# Reshaping a minibinder against a hydrogenase maturation protease

The target, a hydrogenase maturation protease from Thermoprotei: MYEKINREDELVEILEKFIIPKKTAIIGLGNELRCDDAFGVLVTNALQKILPPHIGNCVKIVTASTNPEAFLDVFDSYENIIVLDTLAPSLNNKGLMATELDPEFMEEYRLTTHSVSLGKLISGKKTLLIGIYASCLDYEIKISLQTAKAMSMVIRSVYKSLLSRCNLIE

The starting binder, 84 residues long: DDDEEEFLKSLLEFVKTDEGKRLVKSFGDTSEMTFIVLIFVFWDLYNGDGDDDLDDDDDDDEEELFNFLNKNREEVVKLIKELQ

Structure prediction before any mutation:
């Protein structure tokens, strides 16, 4: 069951419960050339630039873009996986959502743009999907306001949660 | 337009501070799109109250400002780097 995220404190609570120091990786998926499909890529790029070094030792952050298979060693090395991705537009669903993924039901989770099922990469892992329903998937380098605001919320929530969970490291 | 001018003025003053220079320097090897996202995020952080309701807003001003940054990102990035 997924949960629509409307407020920063809702996402912080989910992240604080999910993040385990030194055992969690954050994976940004998407295509930055396709409007809102840049969401996961832009968030992980931003986090890599703003997080203090001691936080970088606590969580692994990678921008996998459209080729998560290139980061198999990261999936293998970490027990908890946070996937940031863009979801296909929906008439009934919009905005930001979070859900724990079950590898047995991966057909319900359409992720962008790779030839290998994400289900194999996350097999045996606890996986949290944080996704934005796209407002735009045109082949343009831009993002919608809705997605930009969601990115801001995710970046702040991750930063805040990591400060809470990772200050015990060094 | 007046809001866009005031936003740009406010942003340029921020990037001139010691904190702003440090943050911009940390952006150094990033794409223009990532740069614009980071600027928007920090602008939102310093001007927001942390009470974000993604469905709700008084966001016409934010939309105009974000669209301004997107449309002019090459010039904005160049200008900010010149102020370093």
């Amino acid at each position: 069951m997924y949960e629509k995220i409307n407020r920063e404190d809702e996402l912080v609570e989910i992240l604080e419960k999910f993040i385990i120091p030194k055992k969690t990786a954050i994976i940004g998926l998407g295509n930055e050339l396709r409007c809102d499909d840049a969401f996961g890529v832009l968030v992980t790029n931003a986090l890599q630039k703003i997080l203090p070094p001691h936080i970088g030792n606590c969580v692994k952050i990678v921008t996998a873009s459209t080729n998560p298979e290139a980061f198999l060693d990261v999936f293998d090395s970490y027990e908890n996986i946070i996937v940031l991705d863009t979801l296909a537009p929906s008439l009934n669903n919009k905005g930001l959502m979070a859900t724990e993924l079950d590898p047995e039901f991966m057909e319900e989770y359409r992720l962008t743009t790779h030839s290998v099922s994400l289900g194999k990469l996350i097999s045996g892992k606890k996986t949290l999907l944080i996704g934005i329903y796209a407002s735009c998937l045109d082949y343009e380098i831009k993002i919608s306001l809705q997605t930009a605001k969601a990115m801001s919320m995710v970046i702040r929530s991750v930063y805040k949660s990591l400060l809470s969970r990772c200050n015990l490291i060094e | 337009d007046d809001d866009e001018e005031e936003f740009l003025k406010s942003l340029l003053e921020f990037v001139k501070t010691d904190e702003g220079k440090r943050l911009v320097k940390s952006f150094g090897d990033t794409s223009e799109m990532t740069f614009i996202v980071l600027i928007f995020v920090f602008w939102d952080l310093y001007n927001g109250d942390g009470d974000d309701d993604l469905d709700d807003d008084d966001d016409d001003d934010e939309e105009e400002l974000f669209n301004f940054l997107n449309k002019n990102r090459e010039e904005v990035v160049k200008l900010i780097k010149e102020l370093q």

The binder's helix 3 lies across a largely hydrophobic patch formed by target helices, including L42, A46, I50, A148, M151 and I155. Helix 2 sits near target K49, helix 4 covers target I141 to A148, and an acidic binder loop reaches target K4, N6 and R156.

All structures and binding effects here are model predictions, so experiments could tell a different story. Each variant makes one change to the current lead and is compared with it.

## Helix 2 and target K49

Binder S26 only grazes target K49. Is binding preserved in the S26L variant?

Prediction: preserved and improved. L26 packs against target I50 and makes a backbone hydrogen bond to K49. Nearby, binder F27 gains contact with target A46 and binder D29 forms a salt bridge with K49, although binder D44 loses its polar links. Leucine may help helix 2 settle against the patch. This becomes the current lead.

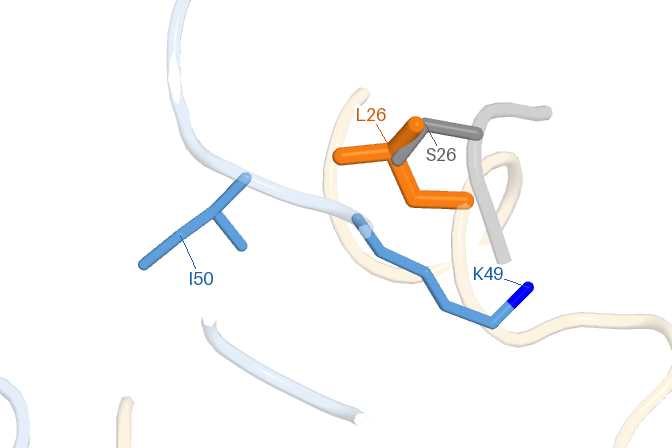
S26L beside target K49 and I50, with the old side chain gray, the new one orange and target residues blue. In every panel, a dashed line is a polar contact in that particular model; a bond that most other predictions lack is treated as absent in the text.

Binder L26 now touches target K49 and I50. Is L26F favourable or unfavourable?

Prediction: unfavourable. The model cannot place this variant with confidence. Perhaps the rigid ring is too bulky here.

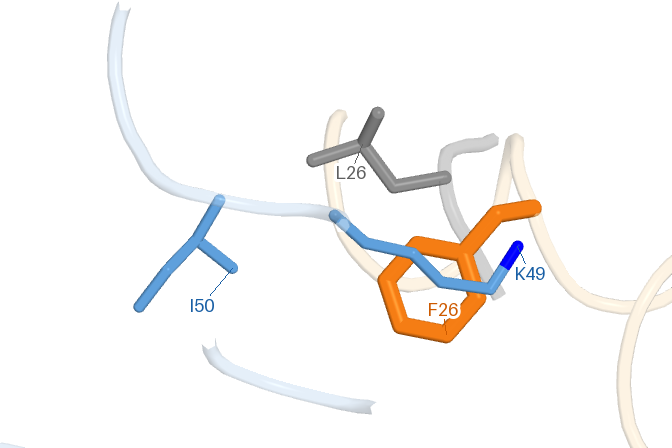
L26F laid onto the earlier design's pose, with target K49 and I50.

Does L26E, putting an acid in leucine's place beside target K49 and I50, help, hurt or do neither?

Prediction: neutral. E26 merely brushes K49, while binder D44 regains a hydrogen bond to target S152 and other contacts drop away. Gains and losses may cancel. L26 stays.

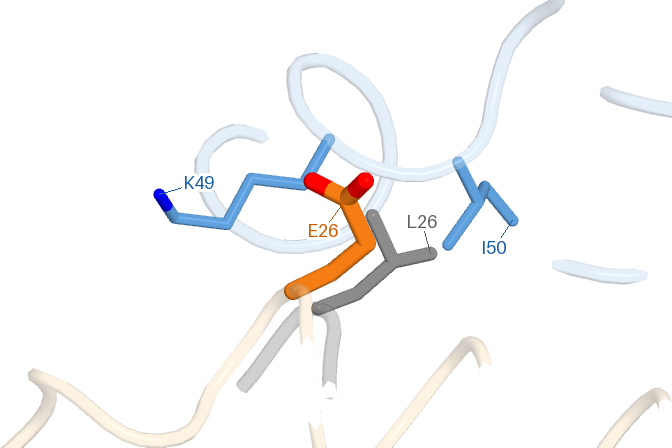
L26E next to target K49 and I50.

## Helix 4 and the acidic loop

Binder F66 rests on target I143, S144, L145 and A148. Does F66S cost us any binding?

Prediction: yes, a great deal, and no reliable pose emerges. Small, polar serine probably leaves this mostly hydrophobic surface uncovered.

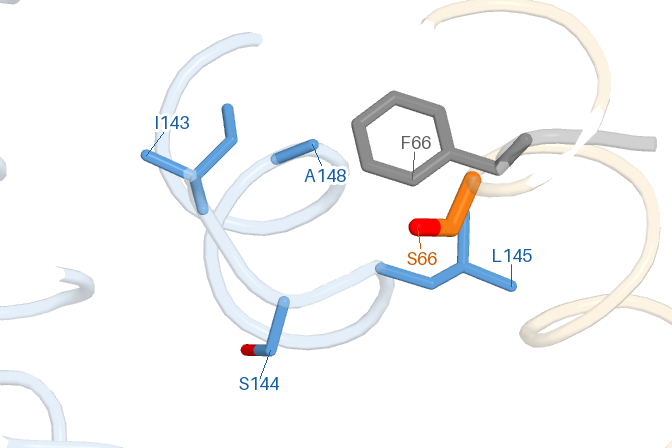
F66S with target I143, S144, L145 and A148.

Binder D53, in the loop, hardly touches target N6. Is binding lost with D53S?

Prediction: no, it's preserved. Serine is just as marginal a contact, suggesting that the charge matters little. The lead keeps D53.

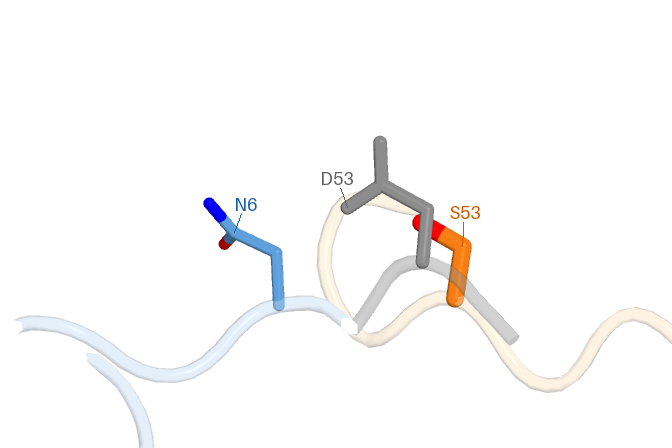
D53S near target N6.

Binder N70, on helix 4, skims target I143. How does predicted affinity respond to N70M?

Prediction: it rises sharply. M70 packs against target K142, with no contacts gained or lost elsewhere. Its long, flexible, nonpolar side chain likely reaches the hydrocarbon part of the lysine better than asparagine can. M70 joins the lead.

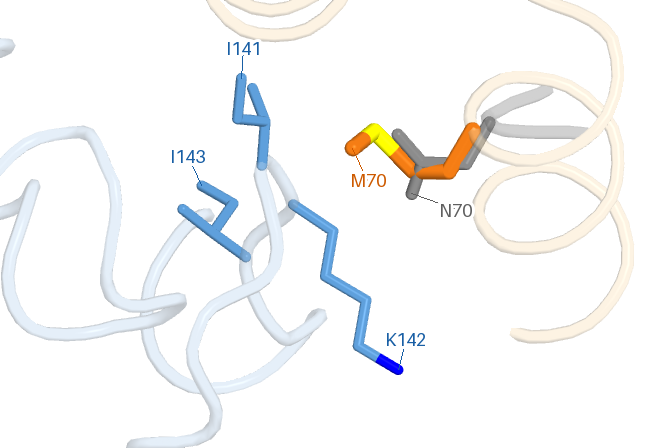
N70M alongside target I141, K142 and I143.

Binder E63 makes glancing contact with target L145. Is binding preserved with E63Q?

Prediction: yes, essentially preserved. Q63 packs on L145, but the similarly shaped amide apparently offers no advantage over the acid. E63 remains.

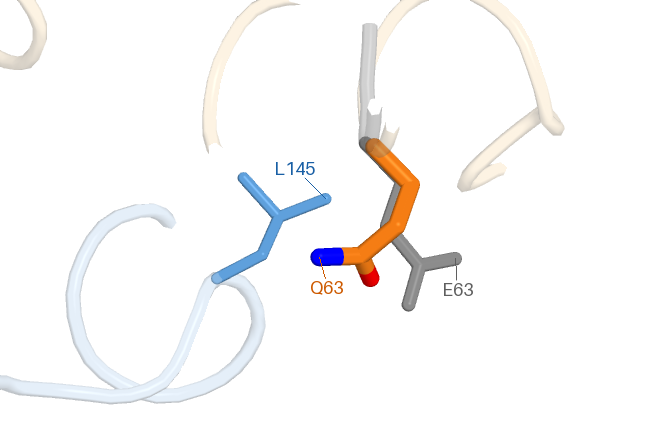
E63Q beside target L145.

## The end of helix 3

Binder L45 leans on target R156. Is L45I favourable or unfavourable?

Prediction: favourable. I45 keeps that contact and adds target S152 and I155. Binder D44 recovers a salt bridge with R156, while binder L26 slips off target I50. Branching nearer the backbone may suit this stretch of target helix. I45 is carried forward.

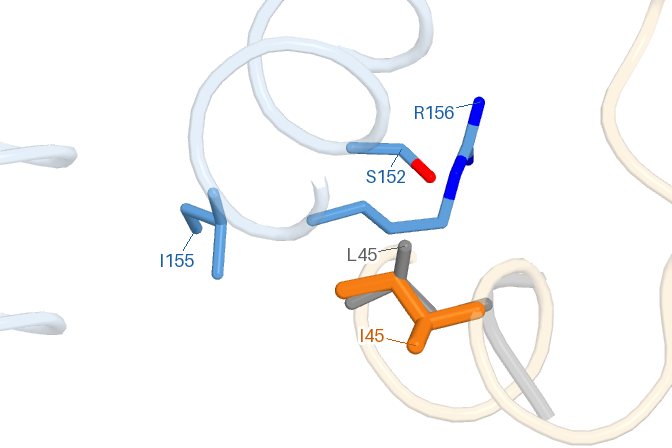
L45I against target S152, I155 and R156.

## Helix 2 and the loop after it

In the current lead, binder D29 is only just in contact with target K49. How does D29S rate: helps, hurts or neutral?

Prediction: it hurts badly. S29 makes a backbone hydrogen bond to K49, but binder V41, F42 and D44 lose contacts with target A148, I155 and K149, respectively. Aspartate may help position helix 3, by shaping the loop or by attraction to K49.

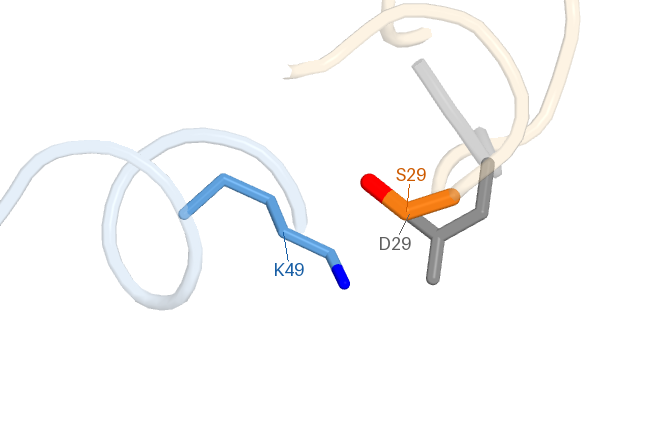
D29S near target K49, with the old binder laid onto the new pose.

Binder L26 retains its backbone hydrogen bond to target K49. Does L26V cost any binding?

Prediction: no cost; binding holds. V26 packs against K49, so a smaller aliphatic group seems sufficient. With nothing gained, leucine stays.

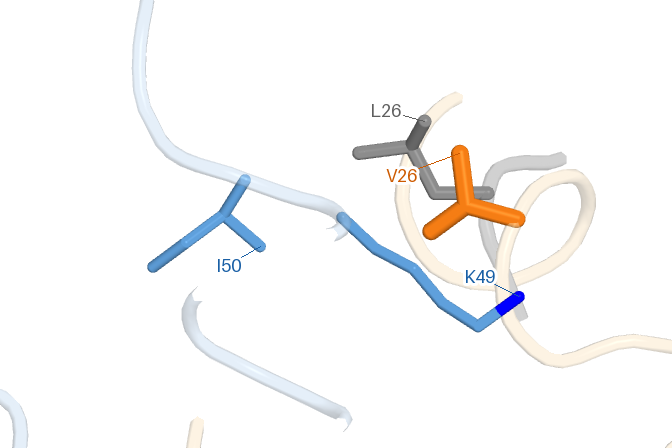
L26V with target K49 and I50.

Is binding lost with L26R, which puts a positive charge where binder L26 meets target K49?

Prediction: yes, binding declines. R26 hydrogen bonds to the backbone of target K49 and I50, but binder I45 loses target I155. The new bonds may not repay the cost of bringing like charges together.

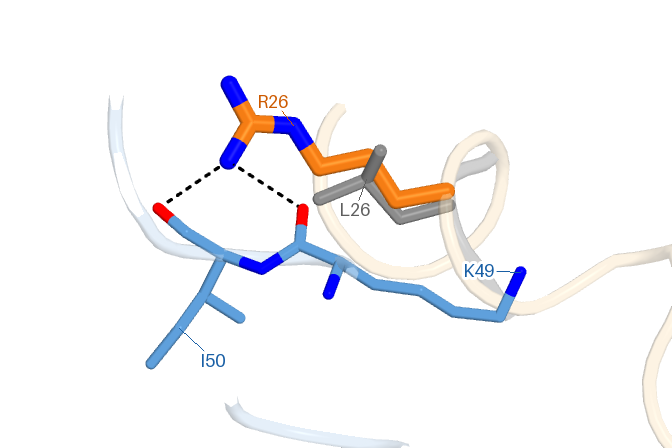
L26R beside target K49 and I50.

Binder F27 packs against target A46 and K49. What happens to predicted affinity with F27L?

Prediction: it falls steeply. L27 makes no lasting contact with the target, and binder V41 and D44 lose target A148 and K149. The ring's reach and broad face probably anchor helix 2 in a way leucine cannot.

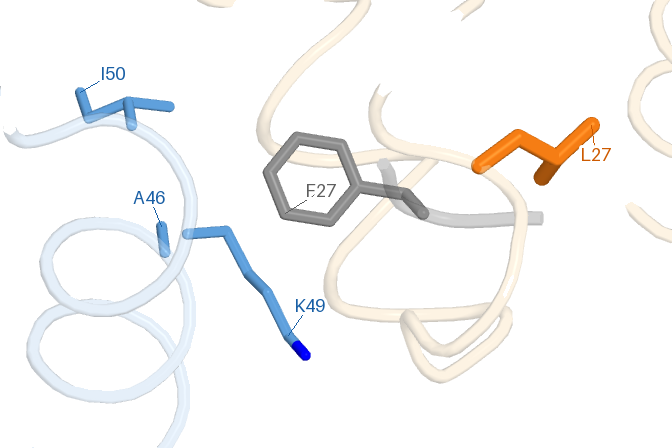
F27L with target A46, K49 and I50.

## The two flanks of the patch

Binder L54, in the acidic loop, sits against target L96, K149 and M153. Is binding preserved with L54Q?

Prediction: yes, essentially preserved. Yet Q54 has no stable target contact, and binder D55 loses its salt bridge to target K4. The contacts don't explain the result, though the loop may simply contribute little. L54 is retained.

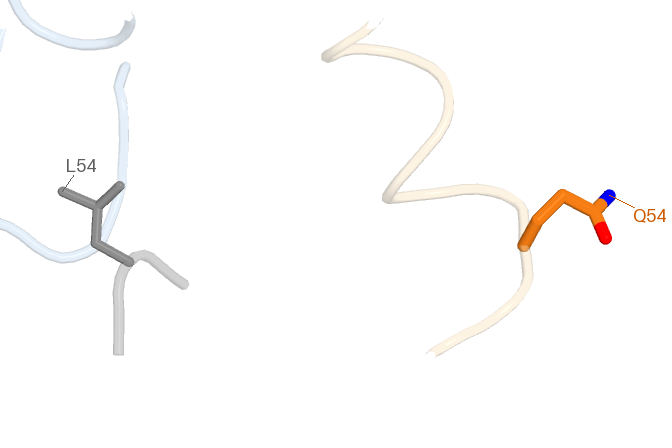
L54Q, with the old binder laid onto the new pose and no target residue close enough to draw.

On the other flank, binder L26 has its backbone hydrogen bond to target K49. Is L26K favourable or unfavourable?

Prediction: strongly unfavourable. K26 scarcely touches target K49 and I50. Binder D29 gains a salt bridge to K49, but binder D44 loses target K149 and binder M70 loses target K142. Lysine brings a positive charge without arginine's hydrogen bonds, which may be why it fares worse.

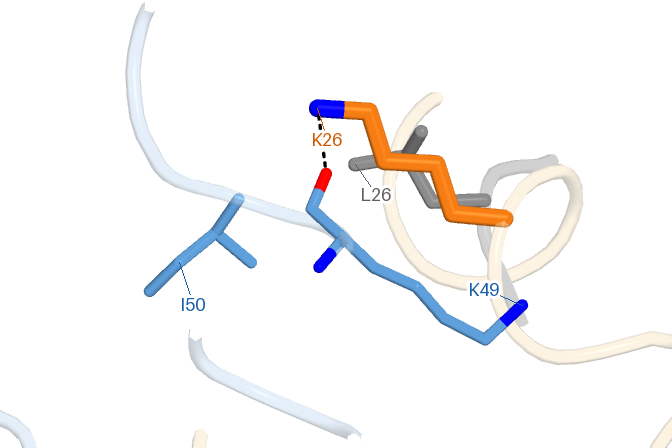
L26K next to target K49 and I50.

## Helix 4 and the binder's loops

Binder F66 still spans target I143, S144, L145 and A148. Does F66L help, hurt or do neither?

Prediction: it helps. L66 touches only L145, and binder R73 loses its hydrogen bond to the backbone of target I141. However, binder E62 now packs on L145, binder L26 returns to target I50, and binder D29 pairs with target K49. Unlike serine, leucine keeps the spot hydrophobic, and being smaller than phenylalanine it may let the whole binder seat better. This is the new lead.

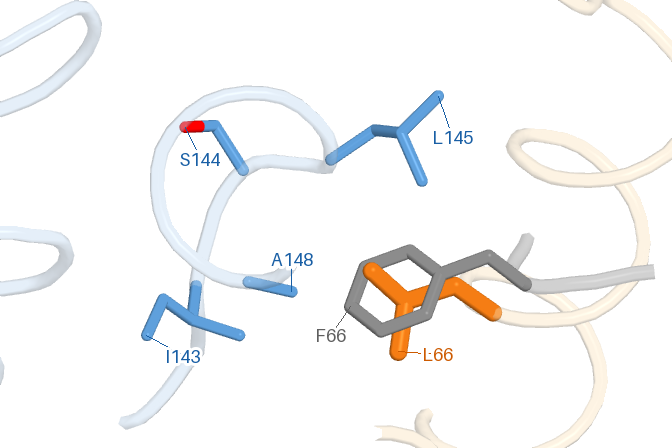
F66L with target I143, S144, L145 and A148.

Binder D53 remains at the fringe of target N6. Does D53E cost us anything?

Prediction: no, binding holds. The longer acid packs against target R7 without evident benefit. Together with the serine result, this suggests a tolerant position. D53 stays.

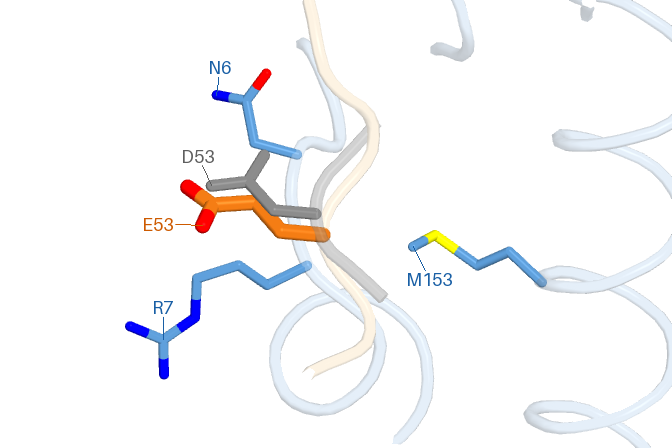
D53E near target N6, R7 and M153.

Binder D29 now forms a salt bridge with target K49. Is binding lost with D29S in this lead?

Prediction: yes, it declines severely. S29 again makes a backbone hydrogen bond to K49. Binder M33 and T34 pick up contacts, but binder L26 loses target K49 and I50, and binder F27 loses target A46. Since serine also fares poorly in a lead without the salt bridge, aspartate probably has a wider role in holding the neighbouring helices in place.

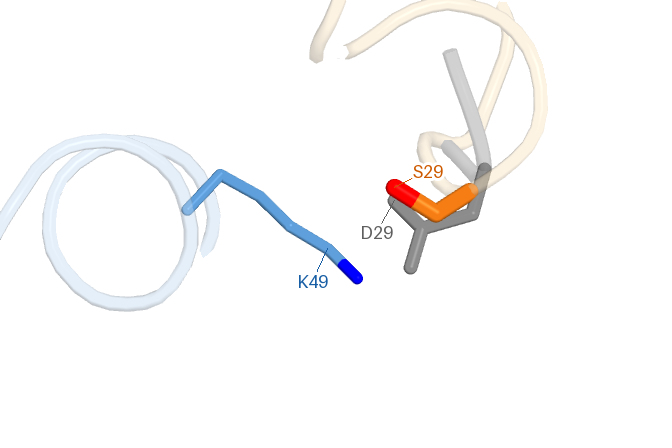
D29S near target K49, with the old binder laid onto the new pose.

## The resulting design

The best design overall is S26L+L45I+F66L+N70M: DDDEEEFLKSLLEFVKTDEGKRLVKLFGDTSEMTFIVLIFVFWDIYNGDGDDDLDDDDDDDEEELLNFLMKNREEVVKLIKELQ

Its predicted binding is far better than the starting binder's, and its interface is modelled with confidence.

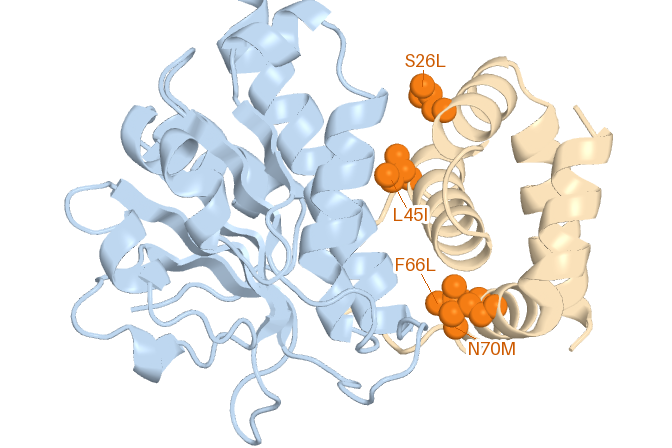
The final complex, with the target pale blue, the binder pale orange and side chains that differ from the start as orange spheres.

## What this target wants

The predictions favour a hydrophobic centre supported on both sides. Binder V37, L38, F40, V41 and F42 cover the central patch in the model, though none is varied here. At binder position 45, isoleucine is preferred to leucine against target S152 and I155.

Around target A46, K49 and I50, the predictions favour an aromatic ring at binder position 27 and aspartate at 29; leucine and serine, respectively, are costly replacements. Binder position 26 takes leucine or valine and tolerates glutamate, but phenylalanine, arginine and especially lysine are best avoided.

Along target K142 to L145, the model prefers nonpolar side chains: methionine at binder position 70 and leucine at 66, where phenylalanine does less well and serine far worse. Binder positions 53, 54 and 63 accept the changes tried with little predicted effect, so they look like places with room to vary.